Antibody swaps against the archaeal ribosomal protein eS24

The surface this antibody covers combines an aromatic loop, a short helical stretch and a few basic side chains on nearby strands. It belongs to eS24, a protein of the small ribosomal subunit in Archaea.

Target sequence: MMEVKLVSRSKNPFFNREEVEFVVEHEGEGTPNRVEVRRKLAALLNVSLDQVFIRKIETEYGVGQSKGVARVYSSKDVALQIEPDYLINRNLGDESKGAA

Starting antibody Fv, heavy and light chains: VH: QVQLQQPGAELVKPGASVKLSCKASGYTFTSDLMHWVKQRPGRGLEWIGRIEPGSGDTAYNEKFKSKATLQVDKPSSTAYMQLSSLTSEDSAVYYCARNPPGGAFLFDYWGQGTTLTVSS VL: QAVVTQESALTTSPGETVTLTCRSSTGAVTEDNYPNWVQEKPDHLFTGLIGGTSKRRPGVPARFSGSLIGDKAALTITGGQTEDEAIYFCALIYGSTIVFGGGTKLTVL

This is the structural model for those sequences.
Amino acid sequence: MMEVKLVSRSKNPFFNREEVEFVVEHEGEGTPNRVEVRRKLAALLNVSLDQVFIRKIETEYGVGQSKGVARVYSSKDVALQIEPDYLINRNLGDESKGAA
Amino acid sequence: QVQLQQPGAELVKPGASVKLSCKASGYTFTSDLMHWVKQRPGRGLEWIGRIEPGSGDTAYNEKFKSKATLQVDKPSSTAYMQLSSLTSEDSAVYYCARNPPGGAFLFDYWGQGTTLTVSS
Amino acid sequence: QAVVTQESALTTSPGETVTLTCRSSTGAVTEDNYPNWVQEKPDHLFTGLIGGTSKRRPGVPARFSGSLIGDKAALTITGGQTEDEAIYFCALIYGSTIVFGGGTKLTVL
Repeated sequence: MMEVKLVSRSKNPFFNREEVEFVVEHEGEGTPNRVEVRRKLAALLNVSLDQVFIRKIETEYGVGQSKGVARVYSSKDVALQIEPDYLINRNLGDESKGAA
Repeated sequence: QVQLQQPGAELVKPGASVKLSCKASGYTFTSDLMHWVKQRPGRGLEWIGRIEPGSGDTAYNEKFKSKATLQVDKPSSTAYMQLSSLTSEDSAVYYCARNPPGGAFLFDYWGQGTTLTVSS
Repeated sequence: QAVVTQESALTTSPGETVTLTCRSSTGAVTEDNYPNWVQEKPDHLFTGLIGGTSKRRPGVPARFSGSLIGDKAALTITGGQTEDEAIYFCALIYGSTIVFGGGTKLTVL
């Protein structure tokens, strides 16, 4: 069973977004499912799924815990102007299964 | 049309302070960040810092933290940079440049620069 | 502090394609460095060309393109013109600071 916890949330100095650090507790499992992590982050942050973009998740070997960084934008339109294309594709490419 | 207006030149003596201005027009002054950049011949460009006009929040290049102070006057849509304890090393052209936080640009429009000469 | 390195000078001819590069002393340049390209024309006339690696500012001619090539950011001018003679600076973000390259003087003969 996967749990997501927020560690920190701070404003980016150059771009209209927030930088969010988080931890995923996933004992006995491999790399966490990004779609599920993103949904849990959106819920924790009280924002829409399309405002949350995971930059990275790094699993700590042997401890069932991963650390991650996400970016939170005021809207999808702002995100599409700022977020690197590969991260847009990685985060939005999986939404077809769960988004309108 | 976005314009950033700066005085063309300033002549000051060593040890003095100077306040350089950058008057913005053609956009909502408080919606974008403002950067300041130093240019010396043979030294290229150095980022000094930036200010968020709406909040007054600043960020500086560590090299310039004791030299530069960034401020704004919102009613006049004017950004200011004060340089203190001037030496000949401060002789340079200083630019303001706009950072639209809604895009991936750090410097889309620039002022024409103020040439600061520090001379005894 | 990080050092950003560019070619000091390049020469091209009208109609030719030229590529300027931007290297980081800390490792490969990525999209998280948000490479920006700025043009300086005589007498201190600066304008932004490219932001976020490849995004062209509206109004910048399509012959200017940005990319990552290997470990470097690149500005490519396809079919260069005489008015492209200028100095080109790149800028990279490192955390909460910005570092400019030394600039490339492009001569168009």

Numbering runs sequentially along each chain, not by an antibody scheme. Every structure and outcome here is a computed prediction, untested by experiment. Each variant is compared with the parent, meaning the best design so far.

1. Is swapping light isoleucine 98 to proline predicted to match or beat the parent? No, it falls far short. Ile98, in CDR-L3, rests against target Phe14, whereas the variant has no reliable docked position. Proline offers less hydrophobic reach and constrains the backbone, either of which could disturb the pocket around that ring.

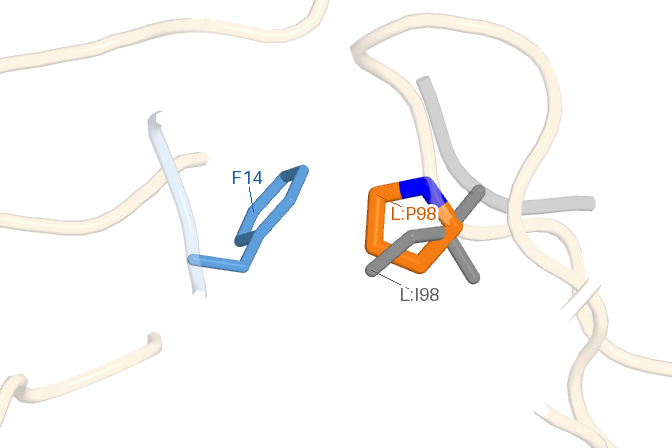
Light isoleucine 98 to proline beside target Phe14, with the old side chain gray, the new one orange and the target blue. Only one of the repeated predictions is pictured each time, with dashes for its possible hydrogen bonds; the discussion ignores those that don't recur across predictions.

2. Do heavy glutamate 52 to asparagine and light lysine 55 to tyrosine together help or hinder predicted binding? They hinder it. Glu52, in CDR-H2, forms a salt bridge with target Lys11, and Lys55, in CDR-L2, hydrogen-bonds to the backbone of target Gln81. Neither neutral replacement keeps a stable contact, and light Tyr34 loses its bond to the target Ile82 backbone. Either lost charge could be responsible.

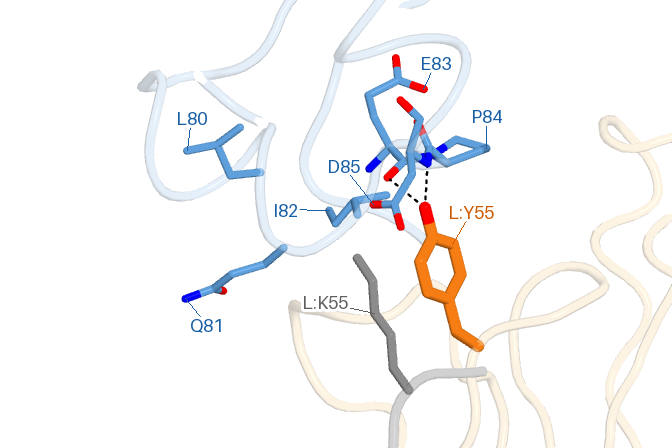
Light lysine 55 to tyrosine beside target Leu80 through Asp85.

3. Is it true that heavy leucine 106 to isoleucine with light aspartate 32 to serine would impair recognition? True, and severely, according to the prediction. In the parent, Leu106 of CDR-H3 lies against target Phe14 and Phe15, while Asp32 of CDR-L1 pairs with target Arg55 and Arg71. The variant cannot be placed with confidence. Serine gives up the charge and isoleucine branches closer to the backbone, but their effects cannot be separated.

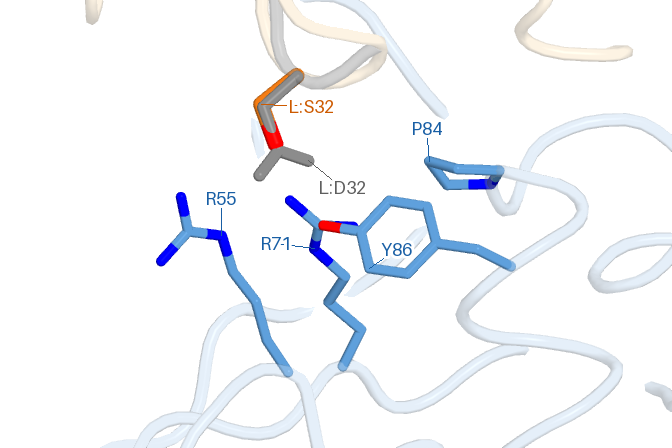
Light aspartate 32 to serine, laid onto the parent's pose near target Arg55 and Arg71.

4. What happens to predicted affinity with heavy leucine 33 to valine and light isoleucine 93 to leucine? It falls. Leu93, in CDR-L3, still touches target Phe14 and Phe15, as isoleucine does. The shorter Val33, in CDR-H1, loses leucine's contact with Phe14, and heavy Arg50 also comes off that ring. A looser pocket is a plausible cause, though neither swap is tried alone.

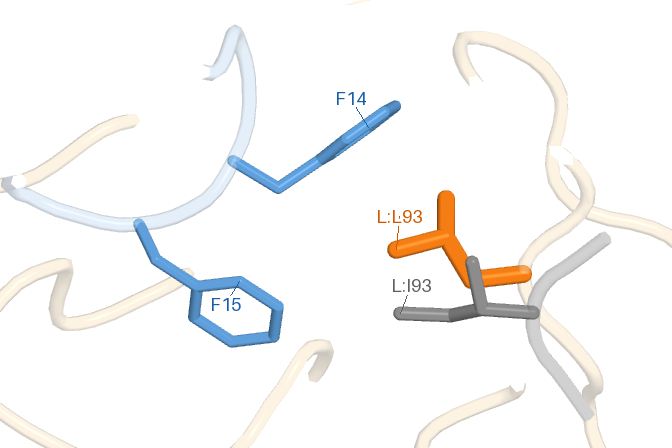
Light isoleucine 93 to leucine beside target Phe14 and Phe15.

5. Does the variant with light aspartate 32 to glutamine and light glycine 95 to tyrosine bind at least as well as the parent? No, it is predicted to do far worse, and no dependable complex emerges. Glutamine lacks the charge that pairs Asp32 with target Arg55 and Arg71. Gly95, in CDR-L3, only grazes target Phe14, but a tyrosine there might crowd the pocket or strain the loop.

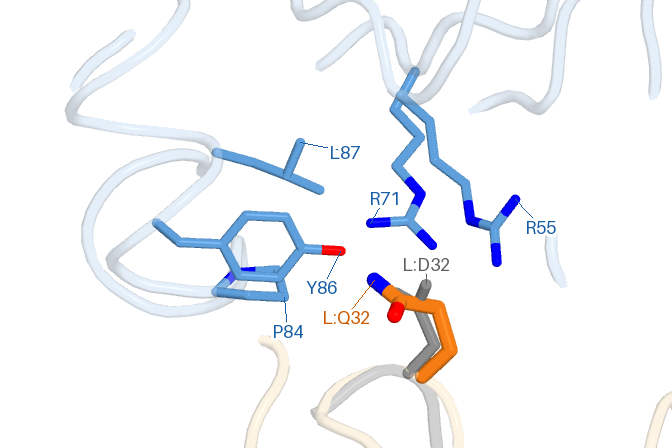
Light aspartate 32 to glutamine, laid onto the parent's pose near target Arg55 and Arg71.

6. What is the verdict on light aspartate 32 to glutamate plus light tyrosine 34 to valine? A major hindrance to predicted binding, with the docking left uncertain. Tyr34, in CDR-L1, nestles against target Phe15, Arg17 and Ile82, and hydrogen-bonds to Arg17 and the Ile82 backbone. Valine has neither the ring nor the hydroxyl for this. Glutamate keeps the charge at 32 but adds length, and may also contribute.

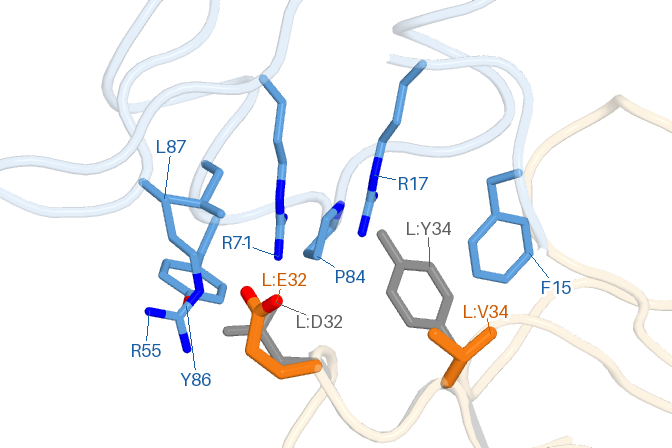
Light tyrosine 34 to valine and aspartate 32 to glutamate, laid onto the parent's pose near target Phe15, Arg17, Arg55 and Arg71.

7. Would light lysine 55 to arginine with light serine 96 to glutamate impair recognition? No, recognition is predicted to improve. Where lysine bonds to the target Gln81 backbone, arginine's broader charged group bonds to the backbones of target Leu80 and Glu83 and forms a salt bridge with Asp85. In CDR-L3, Glu96 settles against target Pro13, which serine only brushes. Either swap could supply the gain, and both pass into the new parent.

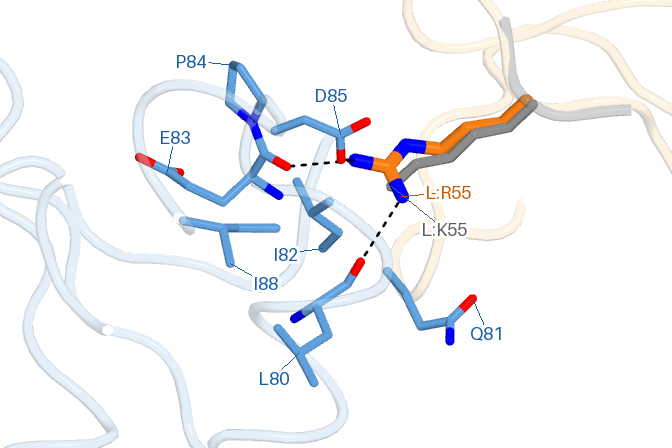
Light lysine 55 to arginine beside target Leu80, Glu83 and Asp85.

8. How does predicted affinity respond to returning light glutamate 96 to serine? It falls sharply. Serine trades the firm contact with target Pro13 for glancing ones with Pro13 and Phe14, and heavy Pro101 loses its packing against target Phe15 and Asn16. Light Arg55 is still present, so this isolates Glu96 as important to the parent. Its longer side chain may help seat the target loop.

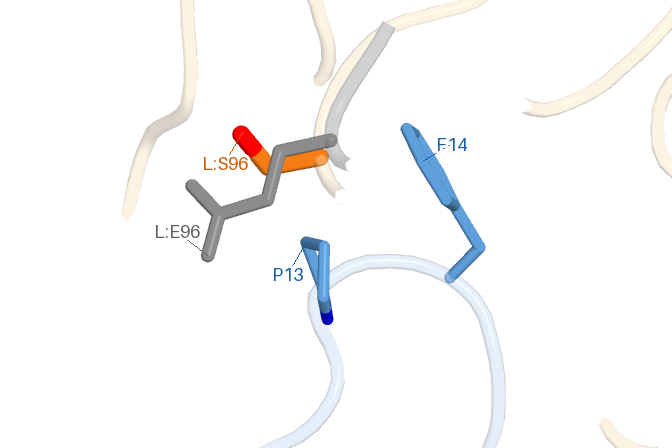
Light glutamate 96 to serine beside target Pro13 and Phe14.

9. Can heavy arginine 50 to aspartate with light arginine 55 to glycine keep up with the parent? No, its predicted binding falls far short, and no trustworthy arrangement is found. Arg50, in CDR-H2, lies along target Pro13 and Phe14 and bonds to the Pro13 backbone, jobs ill suited to a short acid. Glycine removes the side chain that reaches target Leu80, Glu83 and Asp85. Either loss might suffice.

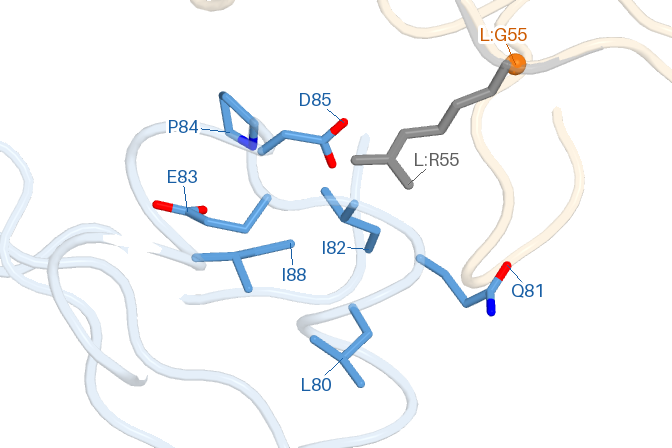
Light arginine 55 to glycine, laid onto the parent's pose near target Leu80, Glu83 and Asp85.

10. Are light glutamate 31 to arginine and light tyrosine 34 to histidine a help, a hindrance or neither? Together they are a large predicted hindrance. Glu31, in CDR-L1, touches target Pro84 and bonds to the Asp85 backbone, but the variant's placement is too uncertain to assign contacts. Arginine brings positive charge toward a region bearing target arginines, and histidine may be too short for tyrosine's bonds to target Arg17 and Ile82.

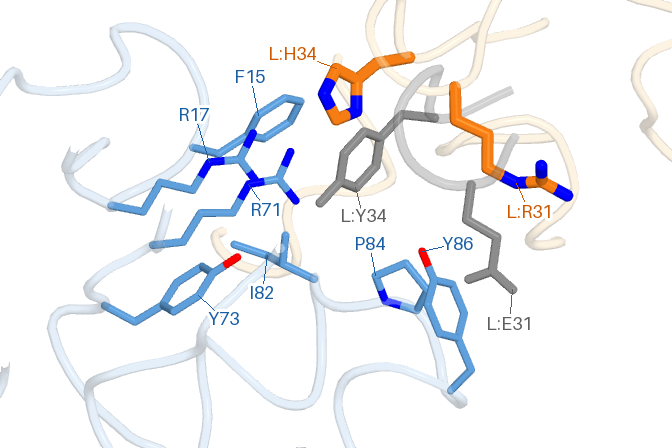
Light tyrosine 34 to histidine and glutamate 31 to arginine near target Phe15, Arg17, Ile82 and Pro84.

11. Is it fair to say that light glutamate 31 to aspartate would impair recognition? No, predicted recognition stays about steady. The shorter acid keeps the contact with target Pro84 but drops the hydrogen bond to the Asp85 backbone, suggesting that this bond is dispensable. With no gain, the parent keeps glutamate.

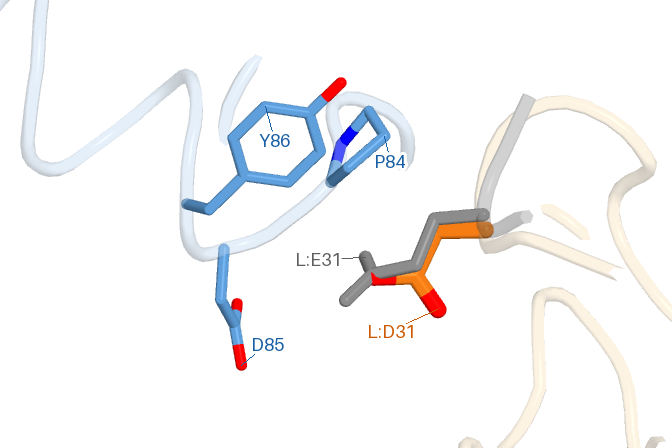
Light glutamate 31 to aspartate beside target Pro84, Asp85 and Tyr86.

12. What does heavy leucine 106 to glutamate do to predicted affinity? Affinity drops steeply, and the antibody has no well-defined position on the target. Leucine presents a nonpolar surface to target Phe14 and Phe15. A carboxylate there would probably have to shed water without gaining a charged partner.

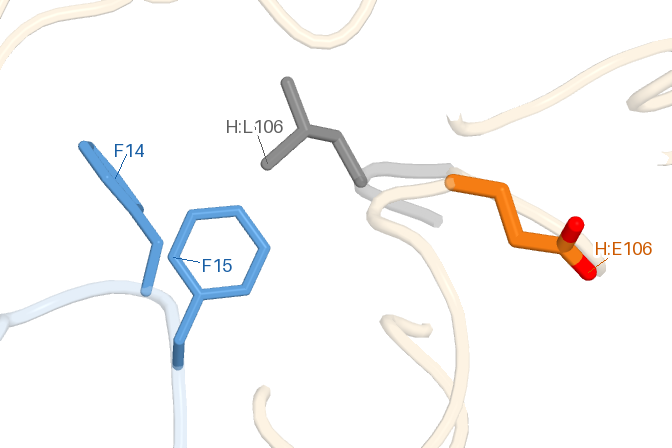
Heavy leucine 106 to glutamate beside target Phe14 and Phe15.

13. Does heavy glycine 102 to asparagine reach the standard set by the parent? Yes, and it is predicted to surpass it. This CDR-H3 glycine only skims target Asn16, Val78, Gln81 and Ile82. Asparagine hydrogen-bonds to Asn16 and sits against both Asn16 and Val78, apparently filling spare room with a suitable polar group. This variant becomes the parent.

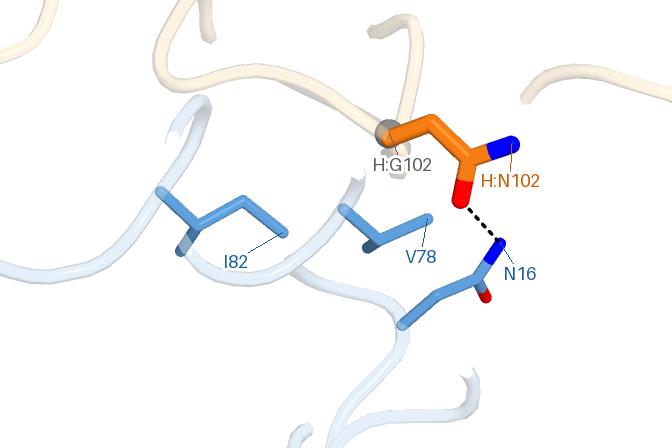
Heavy glycine 102 to asparagine beside target Asn16, Val78 and Ile82.

14. Is light arginine 55 to glutamate good, bad or neutral for predicted binding? Very bad. In this parent, arginine bonds to the backbones of target Leu80, Gln81 and Glu83 and pairs with Asp85. Glutamate holds none of these, probably because backbone oxygens and Asp85 repel it. The antibody shifts, and heavy Arg50 loses its packing on target Pro13, as does heavy Asn102 on target Asn16 and Val78.

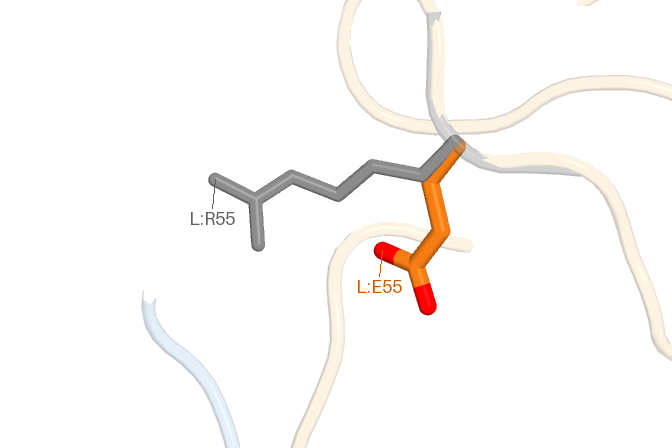
Light arginine 55 to glutamate, with the parent laid onto the variant's pose and no target residue close enough to draw.

15. Would recognition suffer from heavy asparagine 99 to leucine combined with light arginine 55 to glutamate? Yes, it is predicted to suffer greatly. Leu99, in CDR-H3, makes only marginal contact with target Phe14, like the parent's asparagine. Glu55 again finds no lasting partner, while heavy Arg50 and Leu106 slip off target Phe14 and heavy Pro101 off Phe15. The charge reversal is very damaging alone, so leucine's own effect is unclear.

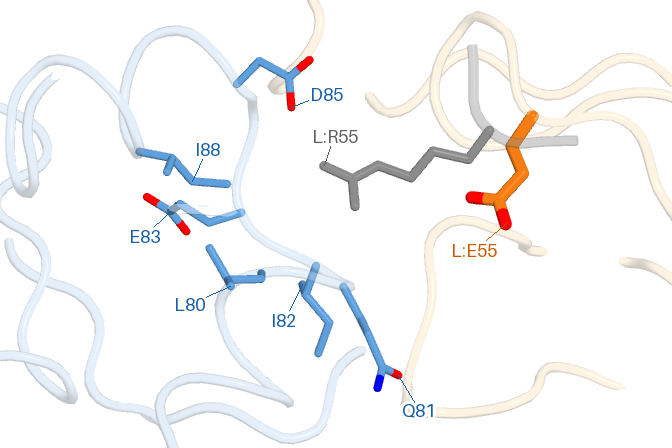
Light arginine 55 to glutamate near target Leu80, Gln81, Glu83 and Asp85.

16. Where does predicted affinity go with heavy alanine 104 to leucine? Down, by a large margin. Ala104, in CDR-H3, scarcely meets target Phe15 and Gln81. Leucine presses against Phe15 and Ile82, and light Arg55 gains a bond to the target Ile82 backbone. However, heavy Asn102 loses its packing on target Asn16 and Val78, and heavy Arg50 on target Pro13. The added bulk seems to displace more valuable contacts.

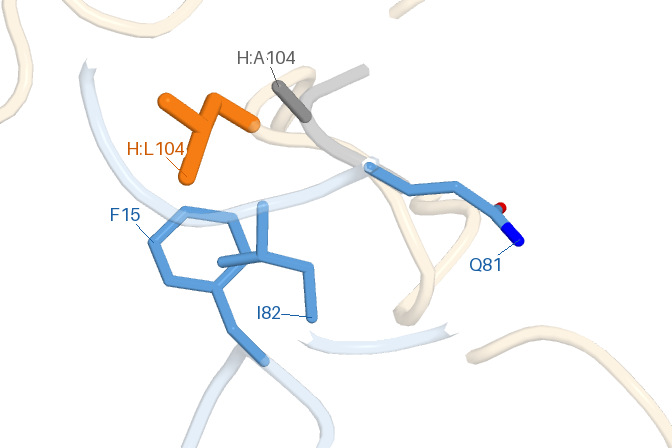
Heavy alanine 104 to leucine beside target Phe15, Gln81 and Ile82.

The best design overall is variant 13, which carries light lysine 55 to arginine, light serine 96 to glutamate and heavy glycine 102 to asparagine. It is predicted to bind far better than the starting antibody, with a confidently modelled interface.

Final sequences: VH: QVQLQQPGAELVKPGASVKLSCKASGYTFTSDLMHWVKQRPGRGLEWIGRIEPGSGDTAYNEKFKSKATLQVDKPSSTAYMQLSSLTSEDSAVYYCARNPPNGAFLFDYWGQGTTLTVSS VL: QAVVTQESALTTSPGETVTLTCRSSTGAVTEDNYPNWVQEKPDHLFTGLIGGTSRRRPGVPARFSGSLIGDKAALTITGGQTEDEAIYFCALIYGETIVFGGGTKLTVL

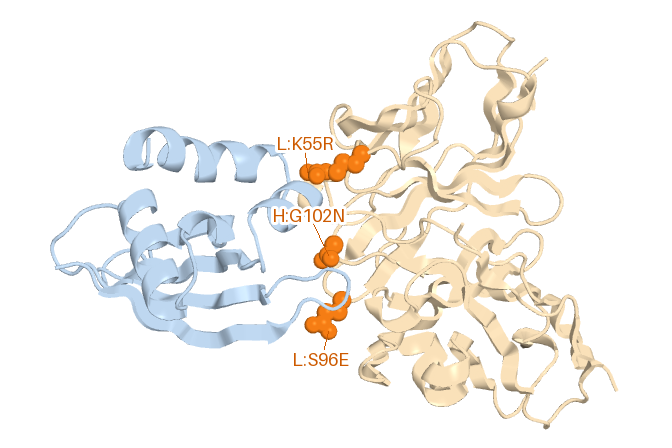
The whole final complex, with the target pale blue, the antibody pale orange and side chains that differ from the start as orange spheres.

The predictions favor a snug, largely nonpolar pocket for target Phe14 and Phe15, lined by heavy Leu33, His35, Trp47 and Leu106 and light Ile93 and Ile98. Beside it, they favor a long side chain against target Pro13, supplied by light Glu96, and a modest polar one at target Asn16, supplied by heavy Asn102.

Around that core, they favor complementary charges: light Arg55 at target Asp85 and the neighboring backbone, light Asp32 at target Arg55 and Arg71, and heavy Glu52 at target Lys11. Light Tyr34 and heavy Arg50 combine packing with hydrogen bonds. Support for Asp32, Glu52, Tyr34 and Arg50 is less direct, since they are only ever swapped in pairs with other residues. Light position 31 accepts either acid.

The predictions argue against an acid at heavy 106 or light 55, proline at light 98, a return to serine at light 96, and leucine's extra bulk at heavy 104, even though it makes new contacts.